The starting design was a 63-residue minibinder that lay against the strands of SecB, a bacterial chaperone that keeps proteins unfolded on their way to export.

SecB sequence: MNKALQKAIDCLKIRDVYLHSSRASLEDAFEPKYDSDLDKLEVQFKHVVTRSSVLELDEGNRTINLFRVFVELGTRWIISGERKNGDKALEVKAYIEGTMVAEYLMLDDPGPEALNQFAMKNASFHIWPYWREYLTSQSVRMNLPKLVMPTVQFASNQDSD

Starting binder sequence: DSPLELLKPEDITVDGDSVWFDIKPEDFGDKVIGIEQLDEDTLKVTVYNPKGEEKEYIVKKRR

Computed backbone of the complex, before any changes:
């Protein structure tokens, strides 16, 4: 763990995790409930930190700062094929996507480099359990094949130089 | 070998402005932390894993 990341960890306290936006759909002609070829579906995943920012709030006689990290996540079910010219062809049969926010109280200001390192490297661990629940519940509602998502074990690393 | 050596460029699909992984969910801790457009059809994608490893991939956009 680098020193900038450790500095941010010391300055940030998780305050909330919430869904900022979501979208999910079956392809118009796709009926997973009745489809005999569900076992031919392949699965793709999206996981990206899209932005982060500091939000200043006025709470009576004092100002607080929140650090917010936006993470886009997604799962989609596809059929792969090959076009005549040899290119890989993808047909998207269903998708479940969303943007989640990890919101932190800034106990102190670690500086922009430290905040960026934290956003890129740590915020997803706080978001993952919420995304896992969301993905599972939406998949059931949409009659999509069950995905067994692994639990992410947060390693406690003492290796801070 | 590092876990990122198991992720190959062919396991990464760029579709519009989104990057997708073809691999199983057990590696879901892997995430995109950087996207740099190198030319009209080519991206450099930086992937980070839970063990603290980073790797850059040169990936073509899908047509």
């Amino acid at each position: 763990m680098n020193k900038a990341l450790q500095k941010a960890i010391d300055c940030l306290k998780i305050r909330d995790v919430y869904l900022h936006s979501s979208r999910a759909s079956l392809e118009d002609a796709f009926e997973p409930k009745y489809d005999s070829d569900l076992d031919k579906l392949e699965v793709q995943f999206k996981h990206v930190v899209t932005r982060s920012s500091v939000l200043e709030l006025d709470e009576g006689n004092r100002t607080i700062n929140l650090f917010r990290v936006f993470v886009e996540l997604g799962t989609r079910w596809i059929i792969s094929g090959e076009r005549k010219n040899g290119d890989k062809a993808l047909e998207v049969k269903a998708y479940i996507e969303g943007t989640m926010v990890a919101e932190y109280l800034m106990l102190d200001d670690p500086g922009p480099e430290a905040l960026n390192q934290f956003a890129m490297k740590n915020a997803s661990f706080h978001i993952w359990p919420y995304w896992r629940e969301y993905l599972t519940s939406q998949s059931v509602r949409m009659n999509l094949p069950k995905l067994v998502m692994p639990t992410v074990q947060f390693a406690s690393n003492q290796d801070s130089d | 070998d590092s876990p990122l050596e198991l992720l190959k460029p062919e396991d990464i699909t760029v579709d519009g402005d989104s990057v997708w992984f073809d691999i199983k969910p057990e590696d879901f801790g892997d995430k995109v932390i950087g996207i740099e457009q190198l030319d009209e059809d080519t991206l450099k994608v930086t992937v980070y894993n839970p063990k603290g490893e980073e790797k850059e991939y040169i990936v073509k956009k899908r047509r």

Every structure and binding outcome described here came from computation, and nothing was measured.

The binder's second strand ran alongside a SecB strand, with a backbone hydrogen bond joining binder Phe21 to target Phe45. Next door, binder Trp20 covered a patch formed by target Gln44 to Lys46, Gly74 to Arg76, and Glu97. A binder loop brought Phe28 against target Trp128 and Met149, and the later strands reached the SecB helix carrying Met120 and Lys121. Each mutant was built on the working design, meaning the best sequence so far, and compared with it.

## F21H/R62I

The first mutant changed binder Phe21, whose backbone bonded to target Phe45, and binder Arg62, a loop residue near the C terminus that rested on target Leu90. The pair was predicted to impair binding and was dropped. The mutant could not be placed reliably on SecB, leaving no contacts to interpret, and neither change could be blamed alone.

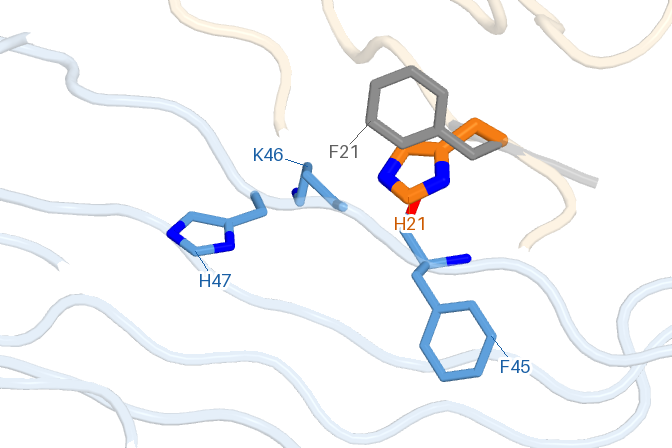
F21H near target Phe45, Lys46 and His47, with the old side chain in gray, the new one in orange and target residues in blue. Throughout, dashed lines are the polar contacts of just the one model drawn; only those that persist from model to model count as bonds in the text.

## I23W

Binder Ile23, in the loop after the second strand, only grazed target Val43 and Phe45. Tryptophan here was expected to leave affinity about the same, and it was not kept. Trp23 made a backbone hydrogen bond to target Val43 and nestled among Val43, Phe45, Thr75, Leu135, Leu147 and Met149, while binder Asp27 met Phe45. The contacts did not explain why so much added packing brought no benefit.

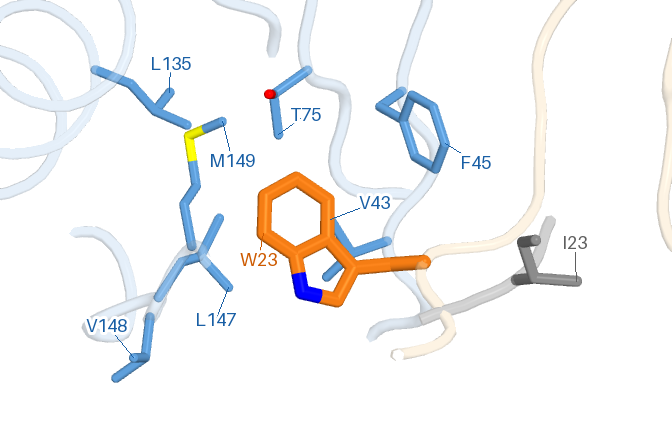
I23W among target Val43, Phe45, Thr75, Leu135, Leu147 and Met149.

## Y48E

On the binder's fourth strand, Tyr48 leaned against target Lys121. Glutamate was predicted to be harmless but no better, so tyrosine stayed. Glu48 formed a salt bridge with the same lysine, and binder Ser18 gained a hydrogen bond to target Lys46. The charge pair may simply have been worth about as much as the ring packing it replaced.

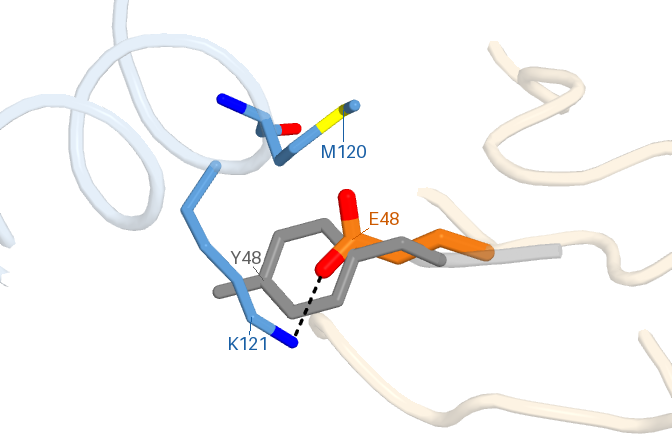
Y48E beside target Met120 and Lys121.

## R62L

This mutant put leucine in place of binder Arg62, the neighbor of target Leu90. It was expected to be a much stronger binder and became the working design.

Leu62 lay against both Lys88 and Leu90 of SecB. Binder Arg63 gained a hydrogen bond to the Leu90 backbone, and binder Val32 gained a backbone bond with target Val49. On the other hand, Arg63 approached the like-charged target Arg76, and binder Glu54 lost its salt bridge to target Lys121. Leucine probably suited the site because it could meet Leu90 and the hydrocarbon stem of Lys88 without putting a positive charge beside that lysine.

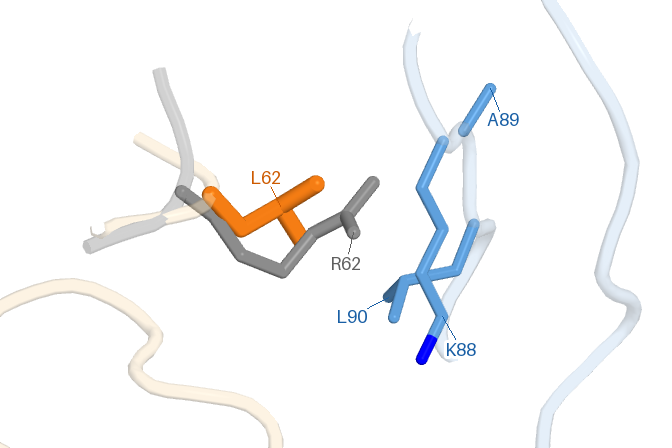
R62L next to target Lys88, Ala89 and Leu90.

## T13Q/W20E

Binder Thr13, on the first strand, hydrogen-bonded to target Gln44 and Lys88, while Trp20 spanned its broad patch of SecB strands. Changing both was expected to reduce affinity sharply, and the mutant was discarded. No trustworthy bound arrangement emerged. Swapping a large aromatic ring for a charged side chain seemed the likelier cause, although the two changes were never separated.

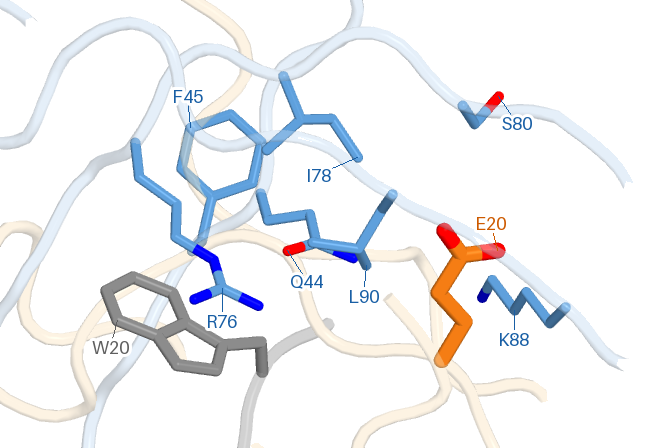
W20E, with the mutant laid onto the earlier design's pose, near target Gln44, Phe45, Arg76 and Leu90.

## I23A/D27F

Both changes fell in the binder loop after the second strand, where Ile23 brushed target Phe45 and Asp27 just reached target Trp128. Together they were predicted to improve binding, and both were carried forward.

Ala23 made a backbone hydrogen bond with target Val43 and sat against Val43 and Phe45, whereas Phe27 found no consistent partner on SecB. Binder Phe28 gained contact with Phe45, and binder Asp22 lost a salt bridge to target Lys88. The loop may have settled into a better fit, but neither change could take sole credit. Trp23 had made the same backbone bond without any predicted gain.

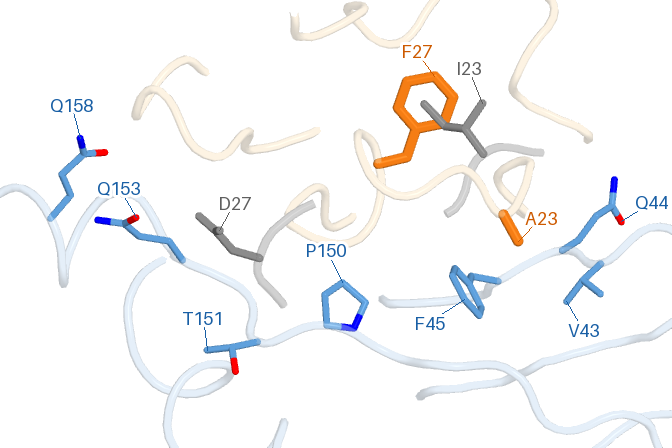
I23A/D27F with target Val43, Gln44, Phe45, Pro150 and Gln153.

## F21I

Binder Phe21, paired through its backbone with target Phe45, became isoleucine. The change was predicted to be neutral for binding and was not adopted. Ile21 preserved the backbone bond and also pressed against Phe45, while binder Asp22 picked up a hydrogen bond to target Gln44. A bulky, strand-friendly hydrophobic residue could apparently stand in for the aromatic ring.

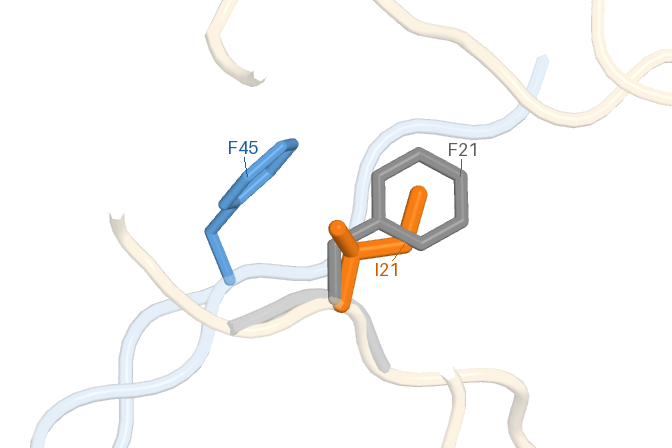
F21I alongside target Phe45.

## D30L

Binder Asp30, just before the third strand, had only glancing contact with target His47. Leucine there was expected to enhance affinity, and it joined the working design.

The Leu30 backbone hydrogen-bonded to His47. Binder Lys31 traded its contacts with target Lys121 for a hydrogen bond to Ser124, binder Pro50 met target Val152 and Phe154, and binder Phe28 left target Trp128. Since the leucine side chain itself did not lie against SecB, it may have worked indirectly, by reshaping the loop.

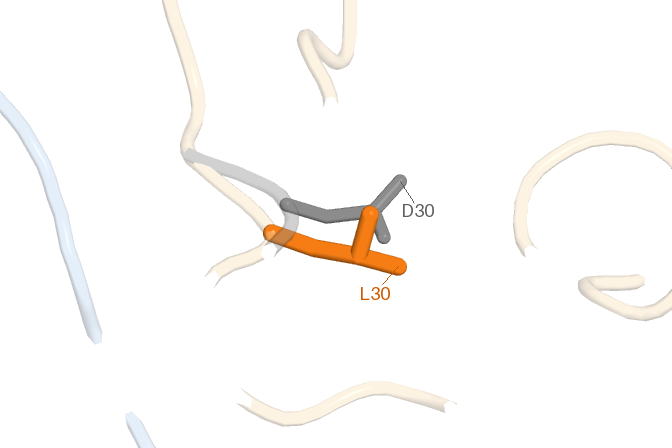
D30L, with no target residue close enough to be drawn.

## L30A

Next, binder Leu30, with its backbone bond to target His47, was trimmed to alanine. This was predicted to be harmful, so leucine remained. Ala30 kept the bond, and the contacts offered no explanation for the difference. Removing aspartate's charge was perhaps only part of the story at this position, with leucine's bulk helping to support the binder's own structure.

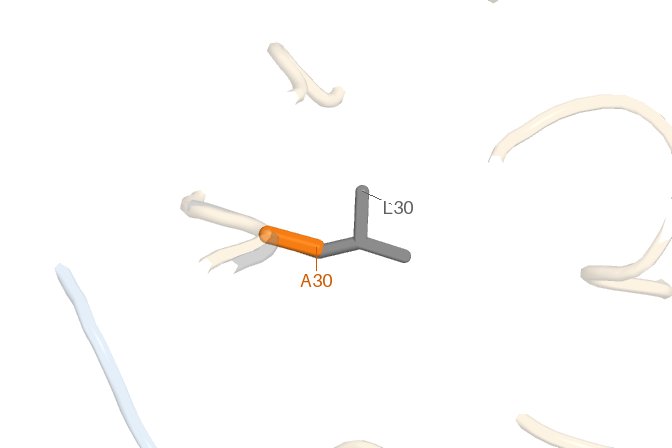
L30A, with no target residue near enough to appear.

## F21S

Serine replaced binder Phe21, which by now rested on target Phe45 as well as bonding to its backbone. The mutant was expected to be a far weaker binder and was rejected.

The backbone bond survived, but position 21 no longer packed against Phe45. Binder Phe27 and Phe28 also came away from that residue, and Phe28 lost target Leu147. Given that isoleucine had been tolerated, position 21 probably needed hydrophobic bulk to organize the cluster around Phe45, which a small polar side chain could not supply.

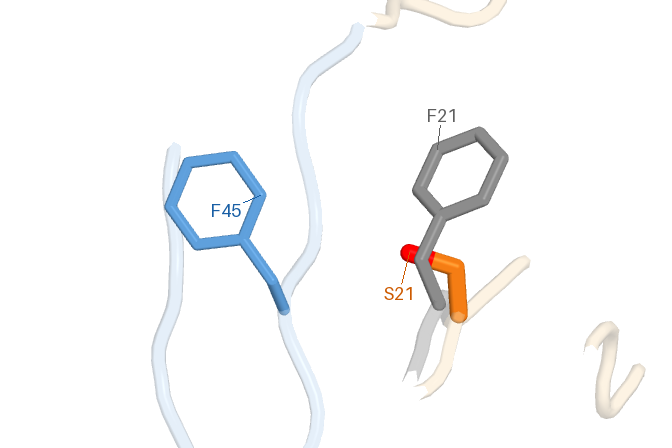
F21S alongside target Phe45.

## K31D/K60R

Binder Lys31, on the third strand, lay along target His47 and hydrogen-bonded to Ser124 and the Met120 backbone. Binder Lys60, on the fifth strand, formed a salt bridge with target Asp87. Changing both was predicted to impair binding, and the lysines were retained.

Asp31 still touched His47 but lost the bonds to the helix, and Arg60 had no lasting target contact. Binder Arg63 moved away from target Leu90 and Arg76, while binder Phe28 and Glu54 regained target Trp128 and Lys121, respectively. The lost polar contacts at either changed site could have been responsible.

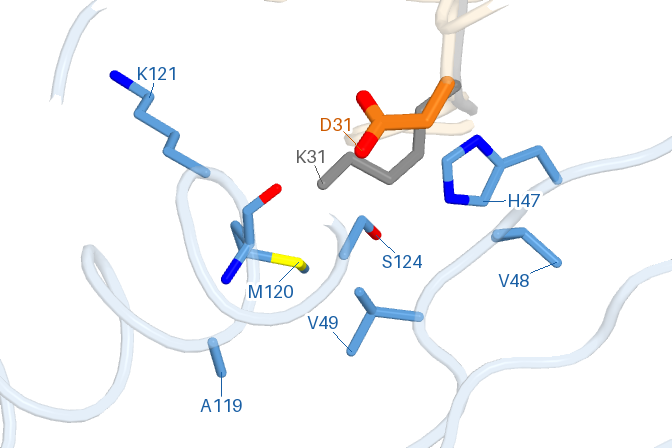
K31D near target His47, Met120, Lys121 and Ser124.

## F28A

In the binder loop, Phe28 contacted target Phe45, Leu147, Met149 and Pro150. Cutting it back to alanine was expected to make little difference to affinity, and the working design stood. Ala28 reached only Pro150, and binder Ala23 lost touch with target Gln44. The contacts did not account for this tolerance, which suggested that the ring contributed less than its surroundings implied.

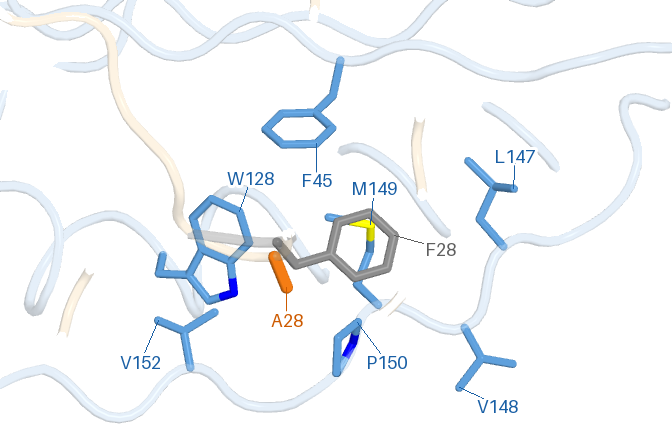
F28A amid target Phe45, Trp128, Leu147, Met149 and Pro150.

## F21I/K31V

This mutant combined isoleucine at binder position 21, facing target Phe45, with valine in place of Lys31, which reached target His47, Met120 and Ser124. The combination was predicted to be harmless but offered no advantage, and it was set aside.

Ile21 kept the Phe45 contacts, while Val31 retained only the contact with His47. Binder Leu30 lost its bond to His47, and binder Glu54 regained its salt bridge with target Lys121. The hydrogen bonds of Lys31 thus looked dispensable, hinting that K31D/K60R had suffered from the aspartate itself or from the change at position 60.

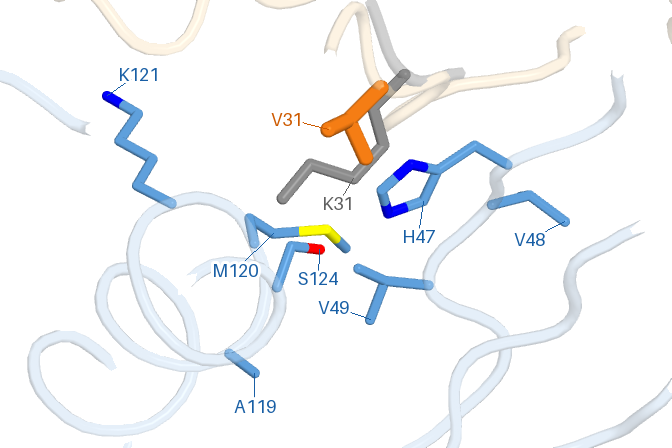
K31V near target His47, Val48, Met120 and Ser124.

## S18T

Binder Ser18, on the second strand, hydrogen-bonded to target Lys46. Threonine was predicted to leave binding essentially unchanged and was not taken up. Thr18 rested against the lysine instead of bonding to it, binder Phe28 regained target Trp128, and binder Trp20 lost target Gly74. These small shifts may have canceled out.

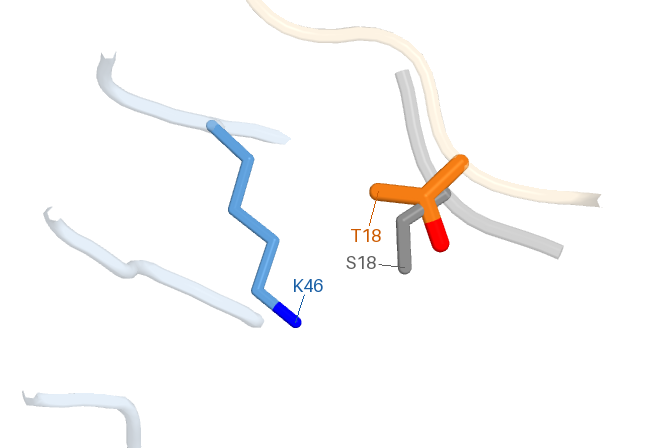
S18T beside target Lys46.

## V19I/D22I

Also on the binder's second strand, Val19 skimmed target Phe45 and Lys46, and Asp22 lay at the fringe of Val43, Gln44 and Phe45. With isoleucine at both positions, the mutant was expected to bind about as well as before, so neither change was kept. Both new side chains remained marginal to the interface, probably leaving their extra hydrophobic surface little to engage.

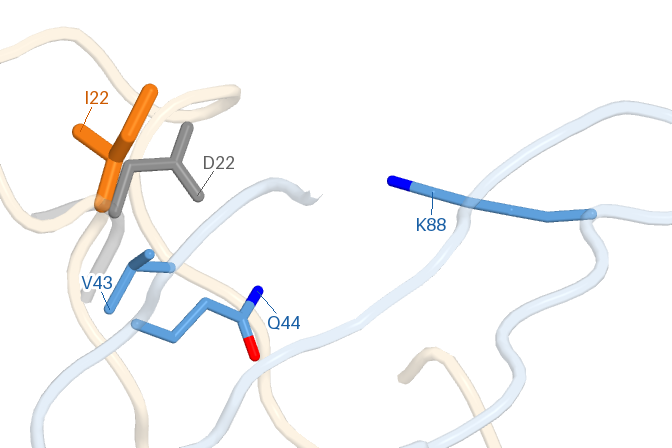
D22I near target Val43, Gln44 and Lys88.

## F28A/Y48Q

Alanine again replaced binder Phe28, which met target Phe45, Leu147, Met149 and Pro150, while glutamine replaced binder Tyr48 beside target Lys121. The pair was predicted to be neutral and was not carried forward.

Ala28 held on to Pro150 alone, and Gln48 scarcely reached Met120 and Lys121. The backbone of binder Gly29 gained a hydrogen bond to target His47, while binder Lys31 lost its bond to Ser124. As the earlier single changes had suggested, neither ring appeared essential.

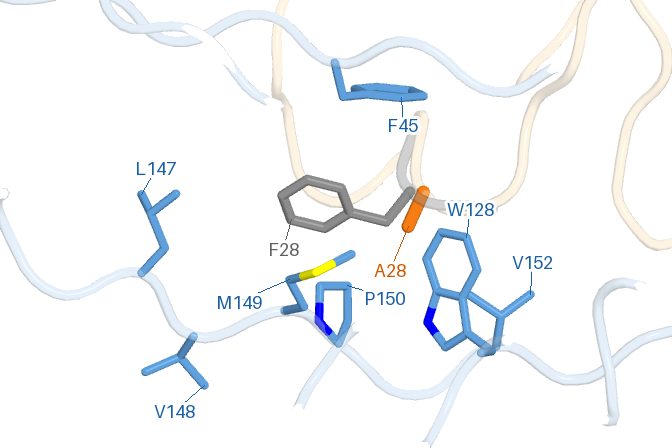
F28A from the double mutant, amid target Phe45, Leu147, Met149 and Pro150.

## What SecB wants from a binder

The best design overall carried I23A/D27F/D30L/R62L and was expected to be a much stronger binder than the start.

Final binder sequence: DSPLELLKPEDITVDGDSVWFDAKPEFFGLKVIGIEQLDEDTLKVTVYNPKGEEKEYIVKKLR

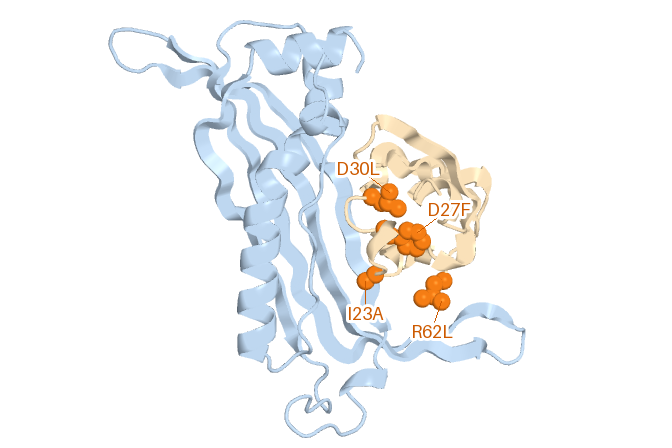
The whole final complex, with SecB in pale blue, the binder in pale orange and the side chains that differ from the start as orange spheres.

The predictions favored a binder that followed the SecB strand, with backbone hydrogen bonds from binder positions 23, 21 and 32 to target Val43, Phe45 and His47. Around that framework, they favored a bulky hydrophobic residue at binder position 21, either phenylalanine or isoleucine, and leucine at 62 against target Lys88 and Leu90. In the binder loop, they preferred leucine at 30, along with Ala23 and Phe27 as a pair. The broad ring of binder Trp20 also looked worth preserving, although it was only replaced together with Thr13.

The predictions argued against serine at binder position 21, alanine or aspartate at 30, and arginine at 62, as well as the combinations T13Q/W20E, F21H/R62I and K31D/K60R. Positions 18, 19, 22, 28 and 48 tolerated the changes tried. Extra contact alone did not ensure better predicted binding, which depended more on having hydrophobic bulk at a few particular sites.